Mutating a nanobody against a Micromonospora PE family protein

The target is a PE family protein from Micromonospora, possibly one domain of it: MTEQSVLANLGQFEWDSTESVSYEVAIEAVSQAVAAITPLIATARQQDNDAAVAELINLRKQCIAARNELRPTDHQAIADATQHYRNLAEQLGRRAA

The starting nanobody, numbered sequentially along its chain: QVQLQESGGGLVQAGGSLRLSCAASGSISNILSEGWYRQAPGKEREFVAAINILGSTTYRDSVKGRFTISRDNAKNTVYLQMNSLKPEDTAVYYCAALDLLGGRFYDYWGQGTQVTVSS

In silico complex, binder last:
């Protein structure tokens, strides 16, 4: 093995590490949206609003399914998830206040 | 603060199609979900279809594959495409919206549009 062979391998390793970081960022974004929904379900129940409870449970279920379906190699889905779910969590936070 | 205006109801033969529209106006920026409910004479109002803030759709089992809900955000309008209509689909169809504002949930309803499916 040469020094240049080792450096080439480090470059490949950095690409794999970058994919892992991006994936974890998307997973966290979806998890933040799930966390924002959960207290809203309790609020809807306190208001005796059955339609709101059903919609929020369904929304949370959809977020969880999306998180479970994400793959580290699907870069477009990762980028989309990060953007959409950060925005969702932020919107829900503003509306809850 | 949200106004919902329905259109597109009418009389149609079994097997036919109709498209309902629901135009939303007013303070619409906090809507989380929009959808359709229906009520036949002597029966409870029942859920038909909804589309949420993520664009995900949910359907009553009896209409899956026949009805399609969609949204045009530029027009603030939600559509219900109803295909392969059956006499059992005869009902008043109501547009509904779920709003979250200031930590409170609000339900808004349209006036309803009659759909009649003849044998």
């Amino acid at each position: 093995m040469t020094e240049q062979s080792v450096l080439a391998n480090l470059g490949q390793f950095e690409w794999d590490s970058t994919e892992s970081v991006s994936y974890e960022v998307a997973i966290e974004a979806v998890s933040q949206a799930v966390a924002a929904i959960t207290p809203l379900i309790a609020t809807a129940r306190q208001q005796d609003n059955d339609a709101a409870v059903a919609e929020l449970i369904n929304l949370r279920k959809q977020c969880i399914a999306a998180r479970n379906e994400l793959r580290p190699t699907d870069h477009q889905a990762i980028a989309d998830a990060t953007q959409h779910y950060r925005n969702l969590a932020e919107q829900l936070g503003r509306r809850a206040a | 603060q949200v106004q919902l205006q329905e259109s597109g109801g009418g009389l149609v033969q079994a097997g036919g199609s109709l498209r309902l529209s629901c135009a939303a106006s007013g303070s619409i920026s906090n809507i989380l979900s929009e959808g359709w409910y229906r009520q036949a004479p002597g029966k409870e109002r029942e859920f038909v279809a909804a589309i949420n803030i993520l664009g995900s759709t949910t359907y009553r089992d009896s209409v899956k594959g026949r009805f399609t809900i969609s949204r045009d955000n530029a027009k603030n309008t939600v559509y219900l495409q109803m295909n392969s209509l059956k006499p059992e689909d005869t009902a008043v169809y109501y547009c509904a919206a779920l709003d979250l504002l200031g930590g409170r949930f609000y339900d808004y309803w349209g006036q309803g549009t009659q759909v009649t499916v003849s044998s």

Every structure and binding verdict here comes from computation, not experiment.

1. Phe105Glu replaces a nanobody ring nestled among target Leu40, Thr43, Ala44, Gln47, Ala52 and Leu56. Does predicted binding get better or worse? Result: far worse, so the starting design remains our reference. No reliable pose emerges, probably because this largely nonpolar pocket suits a charge poorly.

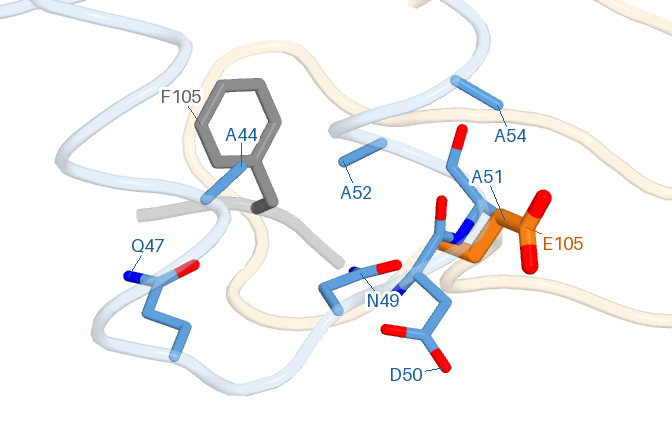
Phe105Glu overlaid on the earlier pose, with the old side chain gray, the new one orange, and target residues including Ala44, Gln47 and Ala52 blue. These views use one predicted model apiece and draw its polar contacts as dashes; the text counts only contacts that most of the models share.

2. Arg104Ile changes a residue that only grazes target Gln47. Is modelled binding stronger or weaker than the reference's? Result: stronger, and this mutant becomes the reference. Isoleucine also just grazes Gln47, but the binder's Gly103 backbone gains a hydrogen bond to it, which may explain the improvement.

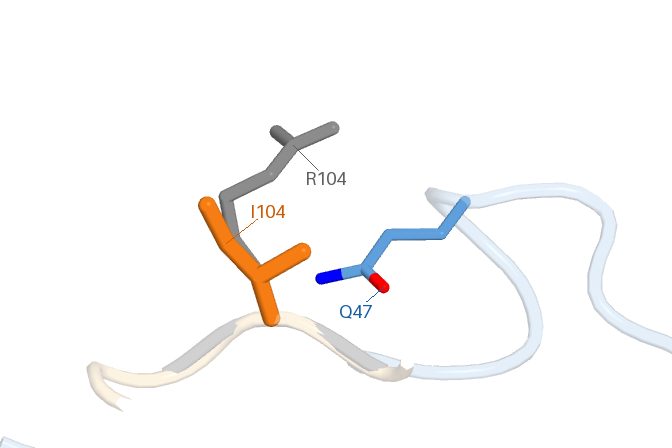
Arg104Ile beside target Gln47.

3. Ser29Asp + Gly102Ile alters a serine that brushes target Arg95 and a glycine bonded to it backbone to backbone. Is predicted binding unchanged? Result: no, it falls sharply. Asp29 gains a backbone hydrogen bond to Arg95, while Ile102 keeps glycine's bond and meets target Ala97. These contacts don't explain the loss.

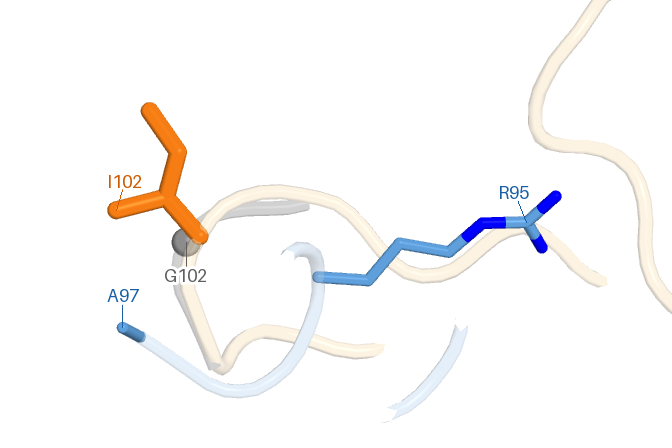
Gly102Ile with target Arg95 and Ala97.

4. Ser56Gly + Leu100Asp replaces a serine resting on target Gln62 and a leucine against target Leu40 and Arg95. True or false: the prediction favors this mutant. Result: false; it strongly disfavors it. Gly56 keeps only faint contacts, Asp100 loses Leu40, and the pose shifts, taking binder Ile53 off target Leu59 and Leu88. Putting charge on a hydrophobic contact is a plausible cause, though neither mutation is tested alone.

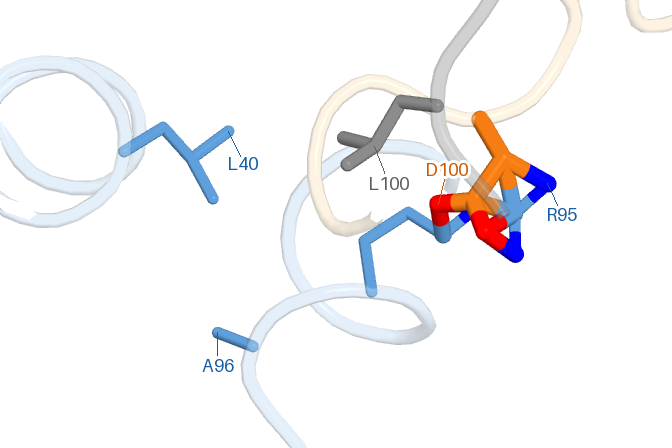
Leu100Asp with target Leu40, Arg95 and Ala96.

5. Leu101Ala + Asp107Asn changes a leucine that skims target Arg95 and an aspartate hydrogen-bonded to target Asn49. Does predicted affinity beat the reference's? Result: yes, and both mutations carry forward. Each position keeps its contact and some packing elsewhere is lost, so the gain has no evident structural explanation.

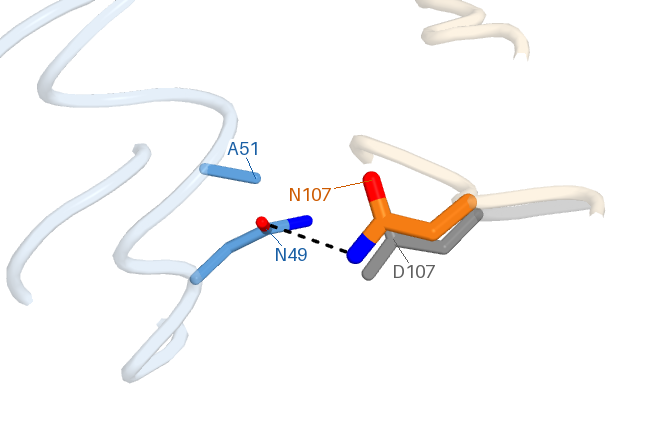
Asp107Asn with target Asn49 and Ala51.

6. Phe105Thr puts a small polar residue where the ring contacts target Leu40, Thr43, Ala44, Ala52 and Leu56. Should we expect better or worse binding? Result: much worse. Threonine hydrogen-bonds to target Gln47 and Asn49 but loses Leu40, Thr43 and Leu56, and binder Gly103 loses its Gln47 bond. The new bonds apparently cannot make up for an underfilled pocket.

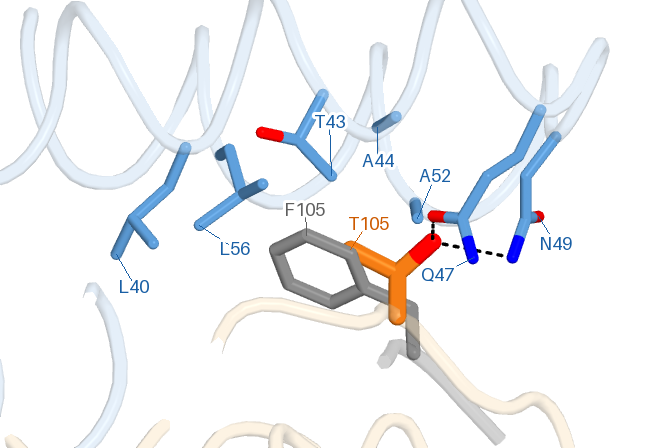
Phe105Thr among target Leu40, Gln47, Asn49 and Leu56.

7. Ser56Gly + Tyr106Thr trims the serine on target Gln62 and a tyrosine that hardly reaches target Asn49. Does this leave modelled binding better or worse? Result: better, making this the reference. Both new residues touch the target only lightly, but binder Asn52 now packs against target Leu59, and binder Leu54 against Gln62. Glycine may let that loop settle closer, although either mutation could be responsible.

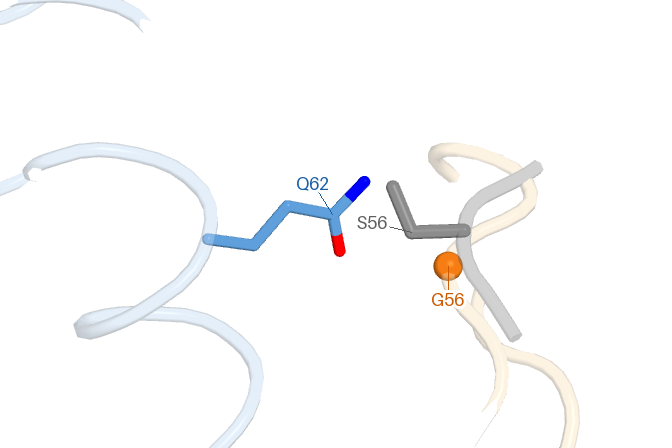
Ser56Gly beside target Gln62.

8. Ala101Ser + Gly102Glu changes an alanine grazing target Arg95 and the glycine bonded to that arginine's backbone. Does computed binding stay the same? Result: yes, roughly, so the reference stands. Both contacts persist, though binder Ile31 loses its backbone bond to Arg95. Position 102 works through its backbone, which may be why some side chains fit.

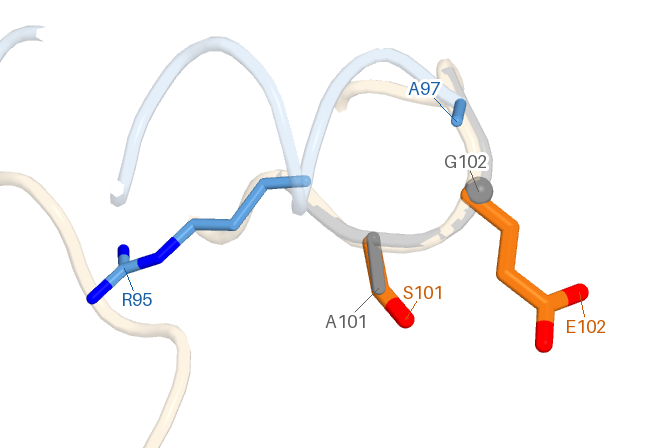
Ala101Ser + Gly102Glu near target Arg95 and Ala97.

9. Thr58Ser removes a methyl group from a binder residue in faint contact with target Asn58. True or false: this is predicted to help binding. Result: false; it makes little difference and is not kept. Serine brushes target Glu55 and Asn58, suggesting a peripheral position.

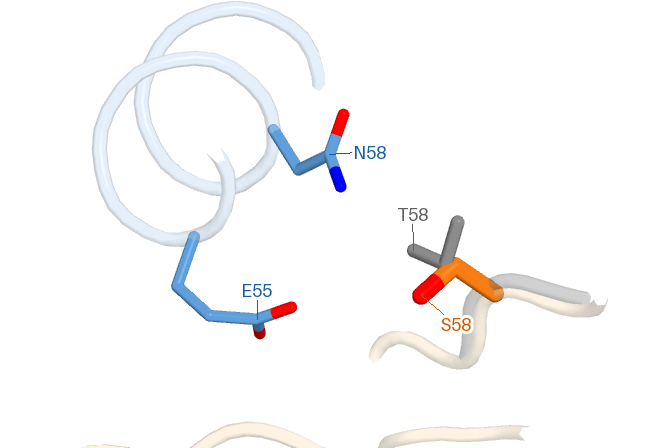
Thr58Ser near target Glu55 and Asn58.

10. Asn30Arg + Gly103Arg replaces two residues whose backbones hydrogen-bond to target Arg95, with Gly103 also bonding to target Gln47. Is predicted affinity higher? Result: no, it is lower. Arg30 keeps its bond. Arg103 holds Gln47 and meets target Ala96 but loses Arg95, a possible cause, as is the added positive charge near that arginine.

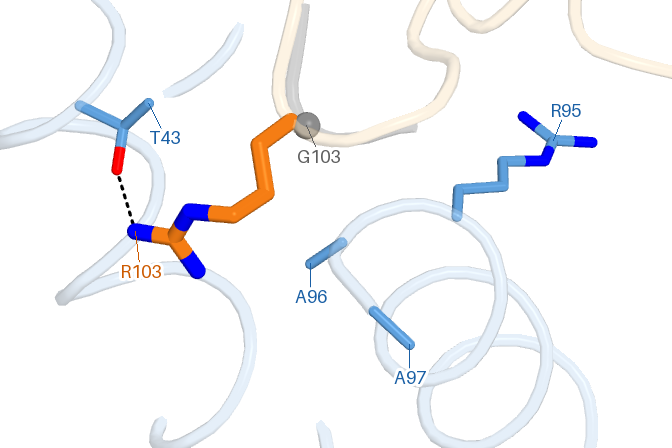
Gly103Arg with target Thr43, Arg95, Ala96 and Ala97.

11. Ile53Pro + Leu100Tyr alters an isoleucine lying on target Leu88 and the leucine against target Leu40 and Arg95. Does modelled binding improve or worsen? Result: it worsens greatly. Those contacts survive and Tyr100 adds target Ala96, leaving the drop unexplained. Proline's rigidity or tyrosine's bulk might contribute.

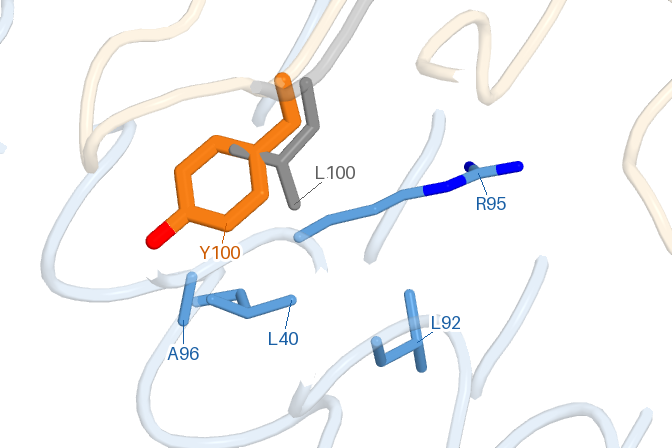
Leu100Tyr among target Leu40, Leu92, Arg95 and Ala96.

12. Ser33Ala changes a serine that both touches and hydrogen-bonds to target Glu55. Is expected binding better or worse than the reference's? Result: neither; it is about equal, and serine stays. Alanine loses the bond but still packs there, while binder Phe105 picks up target Asn49. The hydroxyl appears dispensable.

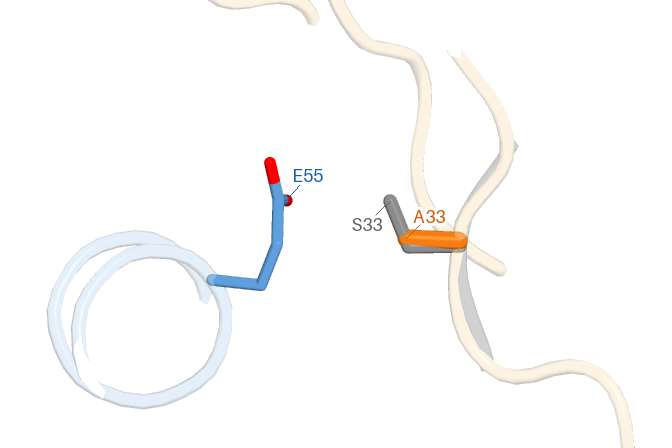
Ser33Ala beside target Glu55.

13. Gly103Phe adds a ring to the glycine whose backbone bonds to target Gln47 and Arg95. Does predicted binding hold steady? Result: no, it drops steeply. Phenylalanine keeps Gln47 and lies against target Ala96 and Ala97 but, like arginine here, loses the Arg95 bond. Bulky side chains seem to disrupt this backbone pairing.

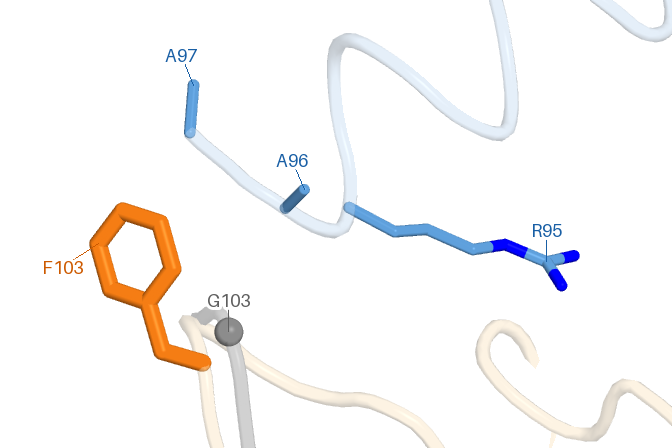
Gly103Phe with target Arg95, Ala96 and Ala97.

14. Phe105Tyr adds a hydroxyl to the ring in the pocket lined by target Leu40 and Leu56. True or false: modelled binding benefits. Result: false; it declines. Tyrosine retains most contacts and adds target Asn49, but trades packing against Leu40 for a hydrogen bond to its backbone. The pocket probably prefers a nonpolar ring tip.

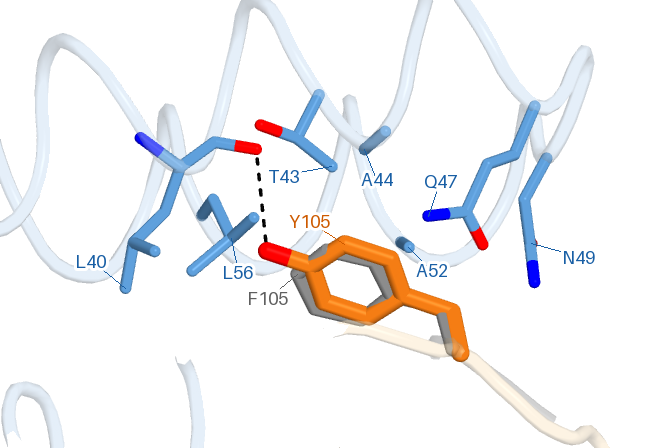
Phe105Tyr among target Leu40, Ala44, Asn49 and Leu56.

15. Phe105Pro + Asn107Asp replaces the same pocket ring and restores aspartate at the hydrogen bond to target Asn49. Does computed affinity improve? Result: no, it is far poorer. Asp107 keeps that bond, but proline loses target Leu40, Ala52 and the backbone bond to Gln47. Binder residues 29 to 31 also lose their bonds to target Arg95. Proline, small and lacking a backbone NH, is the likelier cause.

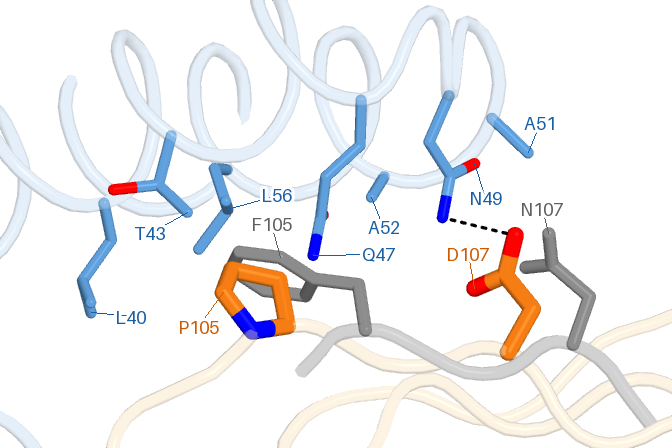
Phe105Pro + Asn107Asp with target Leu40, Gln47, Asn49 and Leu56.

16. Leu32Ile + Ser33Met changes a leucine resting on target Arg95 and the serine bonded to target Glu55. Is binding predicted to get better or worse? Result: far worse. Both still touch their partners, but the Glu55 bond disappears, along with the backbone bonds from binder Asn30 and Ile31 to Arg95. Since alanine is tolerated at 33, altered bulk or branching probably matters more than the missing hydroxyl.

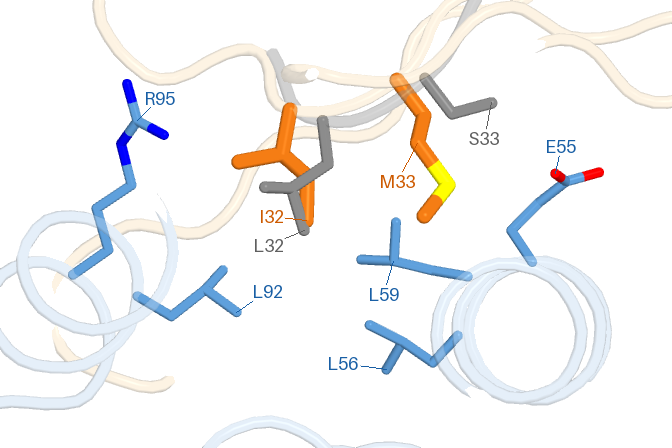
Leu32Ile + Ser33Met near target Glu55, Leu59 and Arg95.

17. Ala101Glu + Phe105Asn replaces the alanine skimming target Arg95 and the ring reaching target Leu40, Thr43 and Leu56. Is modelled binding stronger or weaker? Result: much weaker. Glu101 remains peripheral. Asn105 hydrogen-bonds to target Gln47 and the Leu40 backbone but packs only against Ala44 and Ala52, again suggesting an underfilled pocket, though glutamate may contribute.

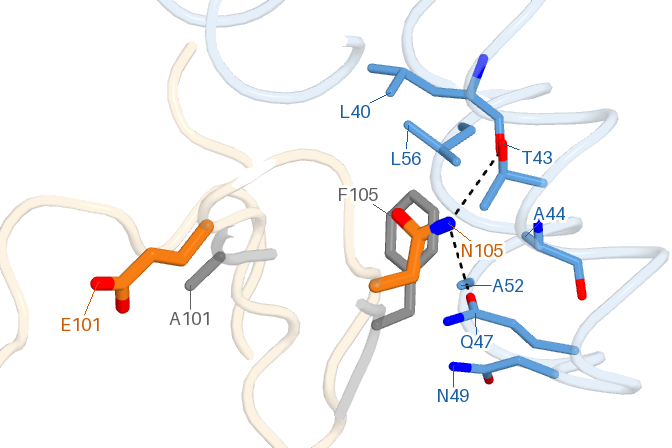
Ala101Glu + Phe105Asn with target Leu40, Ala44, Gln47 and Ala52.

The best design is mutant 7, which carries Ser56Gly + Leu101Ala + Arg104Ile + Tyr106Thr + Asp107Asn. It has a confidently modelled interface and is predicted to bind far better than the start.

Its sequence: QVQLQESGGGLVQAGGSLRLSCAASGSISNILSEGWYRQAPGKEREFVAAINILGGTTYRDSVKGRFTISRDNAKNTVYLQMNSLKPEDTAVYYCAALDLAGGIFTNYWGQGTQVTVSS

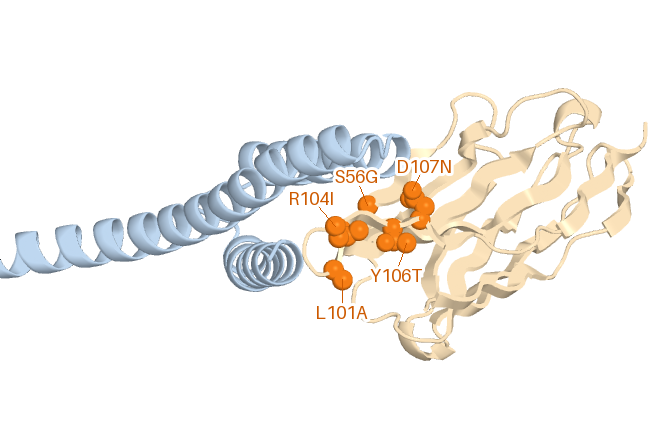
The final complex, with the target pale blue, the nanobody pale orange and the changed side chains as orange spheres.

What does this target want from a binder? The predictions most clearly favor phenylalanine at binder position 105, filling the pocket of target Leu40, Thr43, Ala44, Ala52 and Leu56. They also favor glycine at 103, whose backbone bonds to target Gln47 and Arg95. The backbones of binder residues 29 to 31 and 102 hold that same arginine, while Leu32 and Leu100 lie against it. Binder Ile53 and Leu54 supply nonpolar side chains for the patch around target Leu59, Tyr85 and Leu88, and a small residue suits binder position 33.

The predicted gains come from the edges, in mutants that shrink side chains or remove charge at binder positions 56, 101, 104, 106 and 107, though only Arg104Ile is tested alone. The predictions argue against small, polar or charged replacements at 105 and bulk at 103. Less certainly, because the mutations come in pairs, they also disfavor replacing Leu100, putting proline at 53 or reshaping positions 32 and 33.